# Nanobody replacements against a Burkholderiales carboxypeptidase regulatory-like domain

The target was a carboxypeptidase regulatory-like domain-containing protein from Burkholderiales.

Target sequence: MDEVAAIKQLVTHYPLELEFARHAATKNEYVSDVKVIIKDHTNKTVLNATSDGPFMLVKLPQGRYAVSTERNGVSQQRAANVTPGQHERLLFLWPQ

Starting nanobody, numbered sequentially along the chain: EVQLVESGGGLVQAGGSLRLSCVASGITVSDRLLAWYRQPPGNERDWVATIIAGRLAYADSVKGRFTVSRDNAKNTLYLQMNSLEPEDTATYYCWDQISRIWGQGTLVTVSS

The predicted pose of the binder on its target:
Amino acid sequence: MDEVAAIKQLVTHYPLELEFARHAATKNEYVSDVKVIIKDHTNKTVLNATSDGPFMLVKLPQGRYAVSTERNGVSQQRAANVTPGQHERLLFLWPQ
Amino acid sequence: EVQLVESGGGLVQAGGSLRLSCVASGITVSDRLLAWYRQPPGNERDWVATIIAGRLAYADSVKGRFTVSRDNAKNTLYLQMNSLEPEDTATYYCWDQISRIWGQGTLVTVSS
């Protein structure tokens, strides 16, 4: 299995990737220790975790989700649509 | 069973270089989110670097000095550490997010 095929297998098994960064002087910088809560369309919590690094791969059934994050007291929320055969990447960006 | 085995740690003078290895079994390194962490003596584990689907990310404190690479034929993840500083002294761990498995760690000591 070549590298392209291996990358494709990863993205098809994990339809949602969360990425965490902050504004910095020259470019955005990755951050960690972000609190993450994901709720499905019925408002049921399906994930509640703190990131160990600046990336989180999430496996969820097809559907719509609300992804809430918090870092240093600053909260953000984004919608995610998990679609078969696709890999959605959500970037959460903090002012500092 | 997923196993991660780190090696390559040791004593090095400031300004020196080391290459750490993380040999994996039970997974294929090319299709994982793998990361390097370090735990300085008496402190919490800190994120160092991540590789995900060929993309690389580094903590600010190591950017420009450390490089992650992998050898798919050897199923091994590497951390090349250059321009080492005493504050890089730590036990370095390889981590797989999907299995939540940590390696046993390899100690790096940087003397001034």

All structures and binding effects described here were predicted by computation, not measured.

## CDR2 and the target's helix and strands

Against the target, the T50S, I98T variant was predicted to perform on a par with the template, here the starting nanobody. Ser50 in CDR2 lay against target Phe55, as threonine had. Thr98 in CDR3 stayed beside target Tyr14 and added a hydrogen bond to it. That bond brought no net benefit in this pairing, and neither replacement was kept.

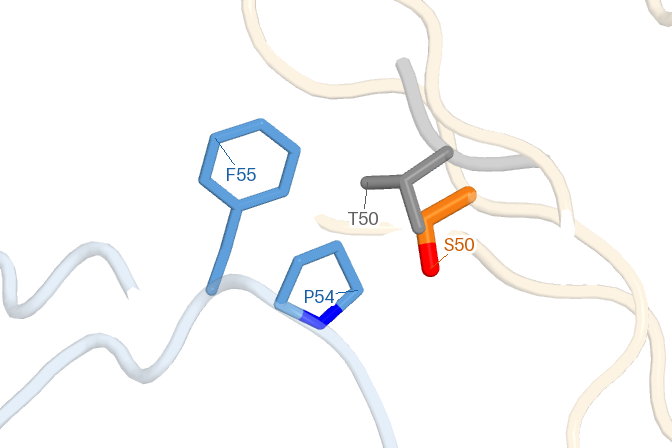
T50S near target Pro54 and Phe55, with the old side chain gray, the new one orange and target residues blue. Dashes in these pictures mark polar contacts in a single prediction; the description keeps to bonds found in a majority of the models.

The G54D replacement left predicted affinity about the same. Binder Gly54 had no consistent partner, whereas aspartate reached Glu3 in the target's helix. Any benefit of that contact may have been offset by bringing two acids together. Glycine stayed.

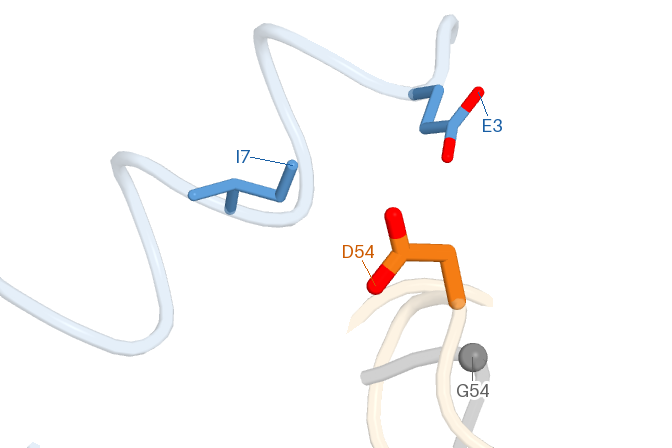
G54D with target Glu3 and Ile7.

With I52R and A53P together, the binder far outperformed the template in the prediction. Ile52 had rested against target Glu17, Phe55 and Leu57. Arginine instead lay along target Leu10 and formed a salt bridge with Glu17, despite the like charge of target Arg89 nearby. Pro53 retained alanine's contact with target Ile7 and extended it to Ala6.

Binder Arg55 and Gln97 also picked up target Phe55, the latter through a hydrogen bond to its backbone. Giving a target acid a charged partner and stiffening the loop against the helix could both have helped, but their shares could not be separated. This variant became the template.

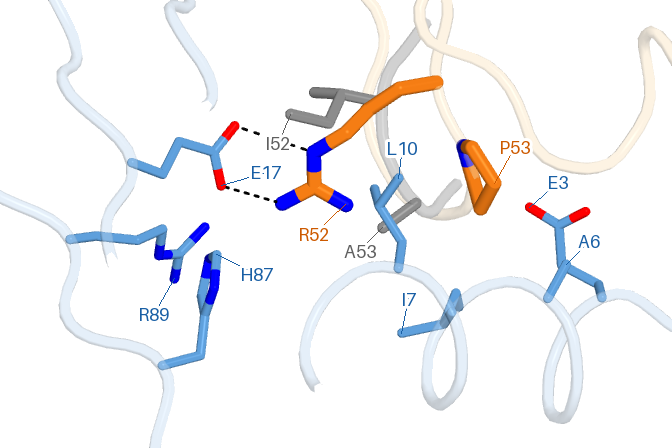
I52R and A53P with target residues including Ala6, Ile7, Leu10, Glu17 and Arg89.

Weaker binding was computed for R55S with Y58G. Binder Arg55 had formed salt bridges with target Glu17 and Glu19 and a hydrogen bond to Tyr30; serine kept only the contact with Phe55. Glycine gave up binder Tyr58's faint contact with target Tyr30. The missing salt bridges seemed the likelier cause, although a more flexible backbone could have contributed. The pair was dropped.

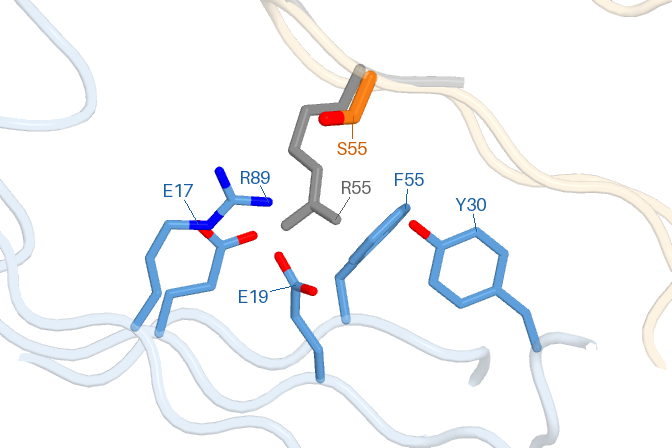
R55S with target Glu17, Glu19, Tyr30, Phe55 and Arg89.

## CDR3 beside target Asp52

The W95F variant was predicted to perform better than the template. Both rings sat against target Asp52, so the differences lay among the binder's neighbouring residues. Gln97 now touched Asp52 and Arg100 formed a salt bridge with it, while Tyr37 lost its hold on that residue and Gln97 lost a hydrogen bond to the target's Leu57 backbone. The smaller ring may have let CDR3 settle around the acid. Phe95 was carried forward.

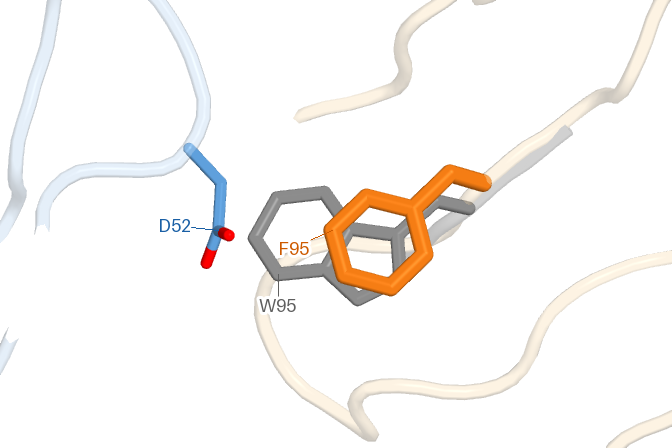
W95F beside target Asp52.

## CDR1 and CDR2 along the helix and strands

The R52Y replacement severely compromised predicted affinity and was set aside. Tyrosine preserved the contact with target Leu10 and added Phe55, but offered Glu17 a neutral hydrogen bond in place of a salt bridge. Even a new salt bridge between binder Asp60 and target Arg22 did not compensate, suggesting that positive charge mattered at binder position 52.

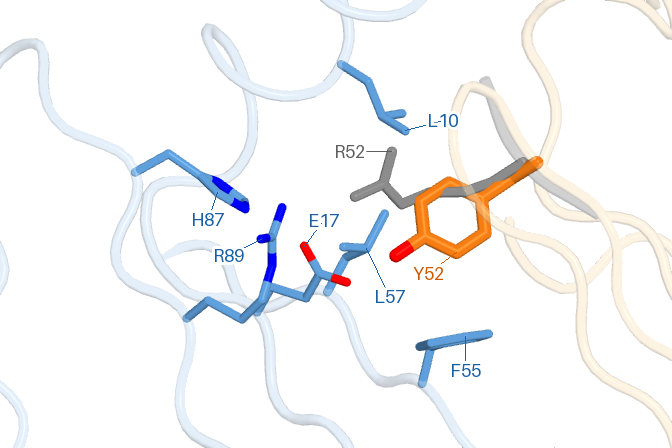
R52Y with target residues including Leu10, Glu17, Phe55 and Arg89.

Modelled with S30Y, the binder performed much like the template. Ser30 in CDR1 had only grazed target Ala6, while tyrosine leaned on Met1. A chain terminus is often mobile and may offer little to a ring lying against it. Serine was retained.

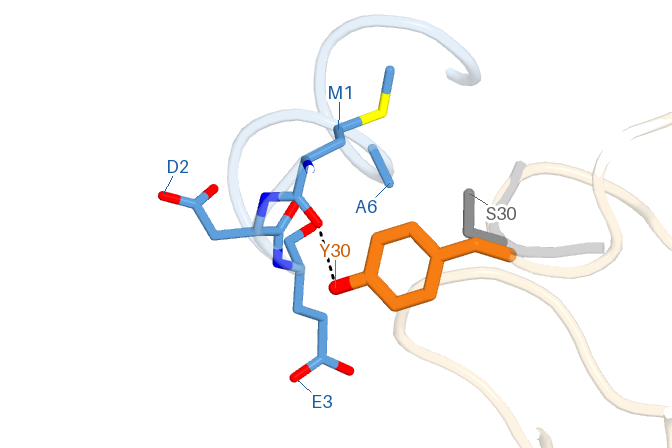
S30Y with target Met1, Asp2, Glu3 and Ala6.

For S30M with A57W, the computed binding was much weaker. Binder Met30 only skimmed the start of the target chain. Trp57 kept alanine's contacts with target Tyr30 and Phe55 and added Pro54, but binder Arg55 lost its Glu17 salt bridge and its contact with Phe55. The bulky indole probably displaced that arginine, and gains elsewhere, including a salt bridge from binder Arg70 to target Glu3, did not make up the loss. Neither replacement was tested alone or kept.

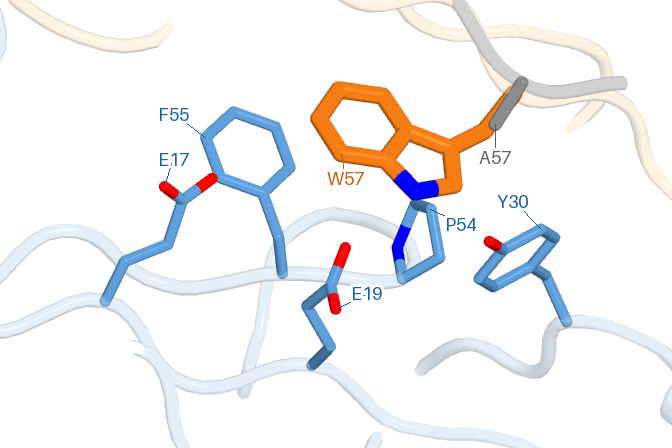
A57W with target Glu17, Glu19, Tyr30, Pro54 and Phe55.

The R32S, R52I variant fared far worse than the template in the prediction and was discarded. Neither residue at binder position 32 engaged the target consistently. Ile52 touched target Phe55 but gave up Leu10 and the Glu17 salt bridge, and the nanobody shifted, with Pro53 leaving target Ala6 and meeting His87. This fitted a role for Arg52 in holding the orientation, though an indirect effect of R32S remained possible.

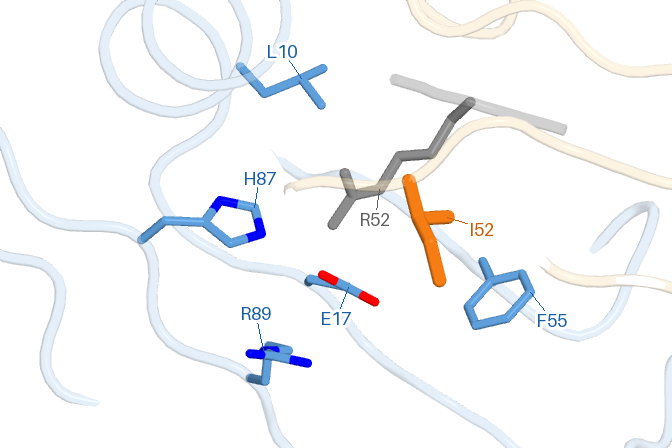
R52I with target Leu10, Glu17, Phe55, His87 and Arg89.

## CDR3 beside target Tyr14 and Leu57

The I98L and S99N replacements together boosted predicted affinity. In this template, binder Ile98 made only marginal contact with target Tyr14, whereas leucine nestled against both Tyr14 and Leu57. Position 99 had no regular partner as serine or asparagine. Leucine, branching farther from the backbone, plausibly fitted this nonpolar patch better, but the gain belonged to the pair. Both entered the template.

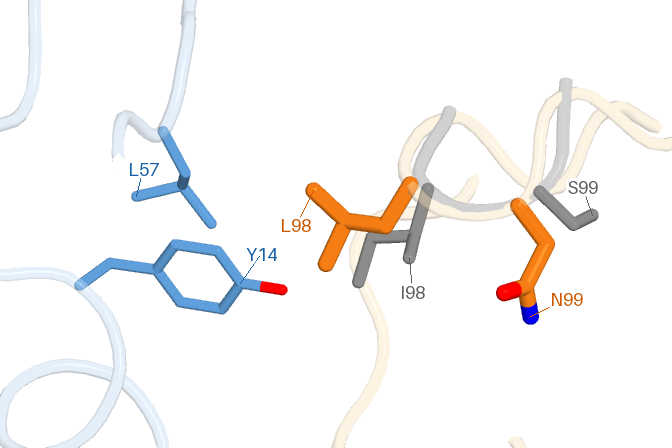
I98L and S99N with target Tyr14 and Leu57.

## The loops across the binding face

Carrying P53L and F95L, the binder was predicted to underperform the template by a wide margin. Pro53 had fitted against target Ala6 and Ile7, and Phe95 against Asp52. The variant could not be placed reliably on the target, so its contacts offered no explanation. Losing proline's rigidity, the aromatic ring or both might have been responsible, and the template stood.

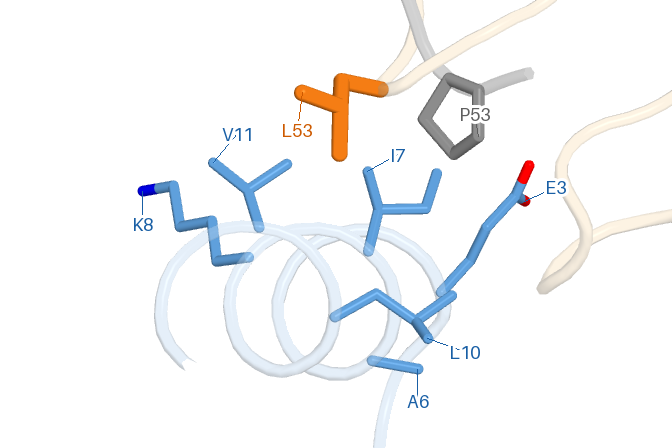
P53L with target residues including Ala6, Ile7 and Leu10.

Much weaker binding was computed for R55L, which was not kept. Binder Arg55 had bridged target Glu17 and Glu19 while lying against Phe55, and with leucine no dependable binding geometry emerged. Leucine could in principle cover an aromatic ring but could not pair with the acids. Together with the earlier serine variant, this pointed to a need for arginine's charge and reach.

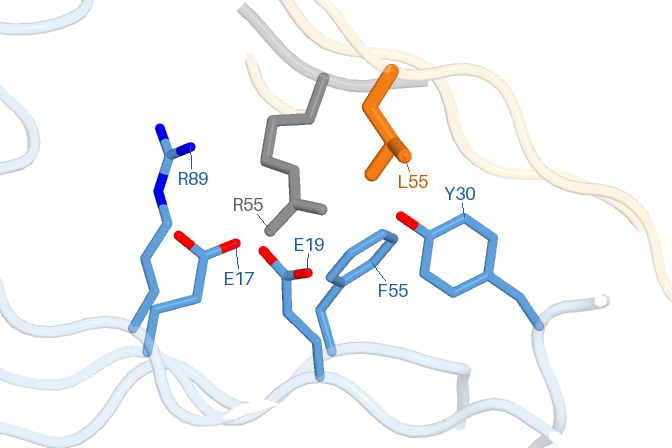
R55L with target Glu17, Glu19, Tyr30, Phe55 and Arg89.

The D31N variant was predicted to perform worse than the template. Aspartate and asparagine at this CDR1 position both just brushed target Met1, Ala6 and Gln9. The contacts did not explain the cost of removing the charge, and Asp31 stayed.

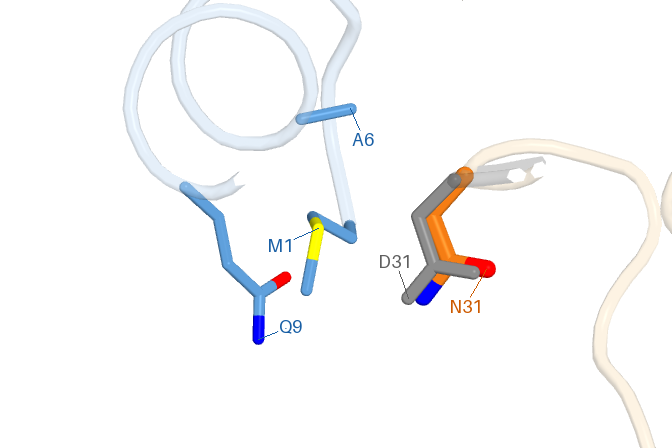
D31N with target Met1, Ala6 and Gln9.

The Y58L and F95Y replacements together left predicted affinity essentially unchanged. Binder Leu58 was as peripheral to target Tyr30 as tyrosine had been. Tyr95 preserved the ring contact with target Asp52 and added a hydrogen bond, whose value may have been spent in stripping water from the partners. The template was left as it was.

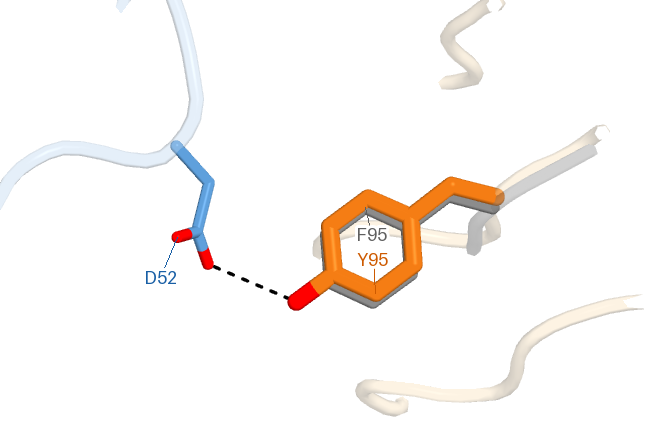
F95Y beside target Asp52.

With L33F and A57S, the modelled binder fell far short of the template. Binder Leu33 had touched target Leu57, and binder Ala57 had sat against target Tyr30 and Phe55. The variant's placement was too uncertain to read new contacts. Crowding by phenylalanine or a hydroxyl pressed against aromatic rings were both possible causes, and neither replacement was adopted.

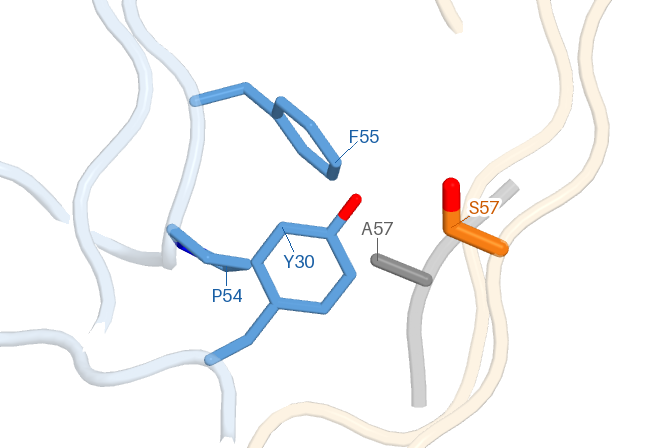
A57S with target Tyr30, Pro54 and Phe55.

For F95K, the calculation gave much weaker binding. Lysine exchanged the ring contact for a salt bridge with target Asp52, and binder Gln97 gained a hydrogen bond to that residue's backbone, but binder Arg100 lost its own bridge to the acid. Lysine thus seemed to take over an existing charge pair while sacrificing the aromatic surface. Phe95 remained.

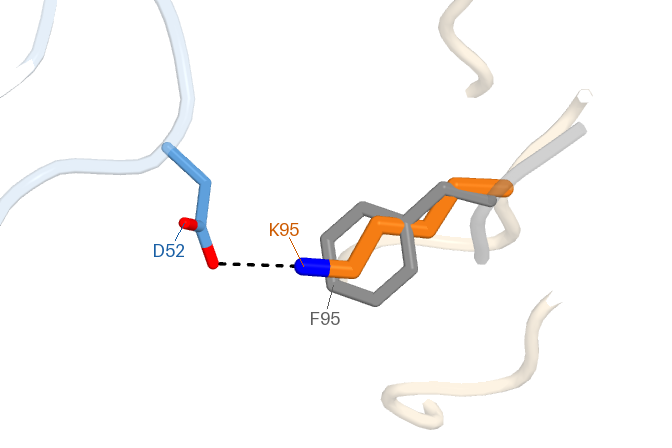
F95K beside target Asp52.

The G54S variant was predicted to perform far worse than the template and was dropped. Binder Gly54 by now made a backbone hydrogen bond to target Glu3; serine preserved it and added contact with Ile7, so the contacts did not account for the loss. Aspartate had been tolerated before Pro53 arrived, so any need for glycine's backbone freedom may have been specific to the remodelled loop.

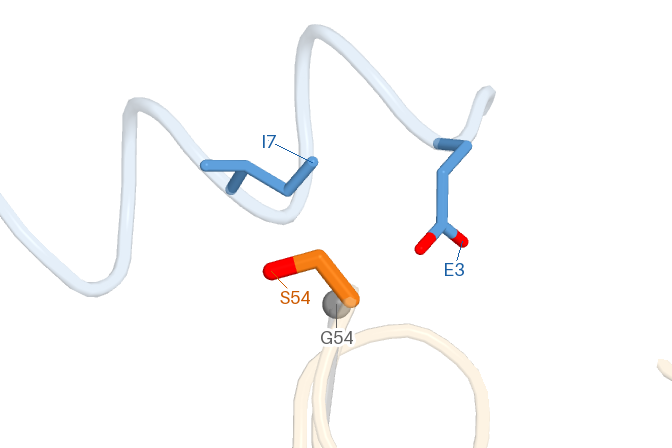
G54S with target Glu3 and Ile7.

The R52I and P53G replacements together sharply reduced predicted affinity and were not retained. They removed the side chains that had engaged target Glu17, Leu10, Ala6 and Ile7, and no credible docked arrangement was found. The result was consistent with the other losses of Arg52, perhaps compounded by a looser loop.

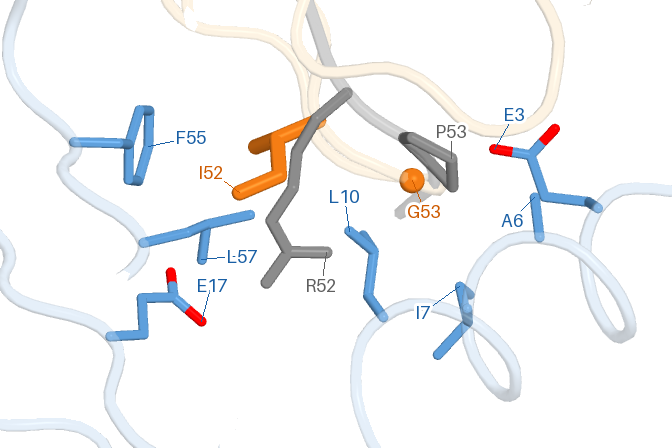
R52I and P53G with target residues including Ala6, Ile7, Leu10 and Glu17.

## The interface as a whole

The best design carried I52R, A53P, W95F, I98L and S99N. It was predicted to bind far better than the starting nanobody, with a confidently modelled interface.

Final sequence: EVQLVESGGGLVQAGGSLRLSCVASGITVSDRLLAWYRQPPGNERDWVATIRPGRLAYADSVKGRFTVSRDNAKNTLYLQMNSLEPEDTATYYCFDQLNRIWGQGTLVTVSS

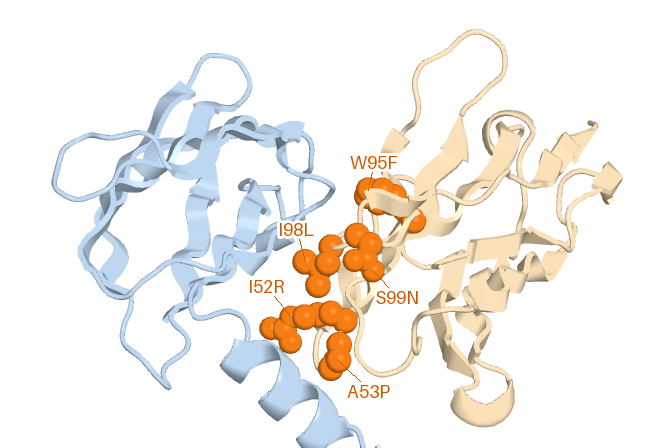
The final complex, with the target pale blue, the binder pale orange and side chains that differ from the start as orange spheres.

The predictions favored long, positive side chains at binder positions 52 and 55, facing target Glu17 and Glu19, even with target Arg89 close by. Between them, they favored Pro53 against the helix and Gly54 next to it. Small Ala57 suited the space by target Tyr30 and Phe55, while Leu33 met target Leu57. The framework supplied Trp47 over the target's Tyr30, Ser32, Gly53 and Pro54, and Arg70 opposite Glu3.

In CDR3, the predictions favored phenylalanine at 95, with tyrosine apparently tolerated, leaving Arg100 to pair with target Asp52. Leucine at 98, introduced alongside Asn99, covered target Tyr14 and Leu57.

The changes to avoid were neutralizing either CDR2 arginine, putting lysine at 95, serine at 54 or asparagine at 31, and, on the less direct evidence of paired replacements, disturbing Pro53, Leu33 or Ala57. Extra hydrogen bonds and peripheral contacts did not by themselves signal better predicted binding; a new contact was most promising when the CDR2 salt bridges stayed intact.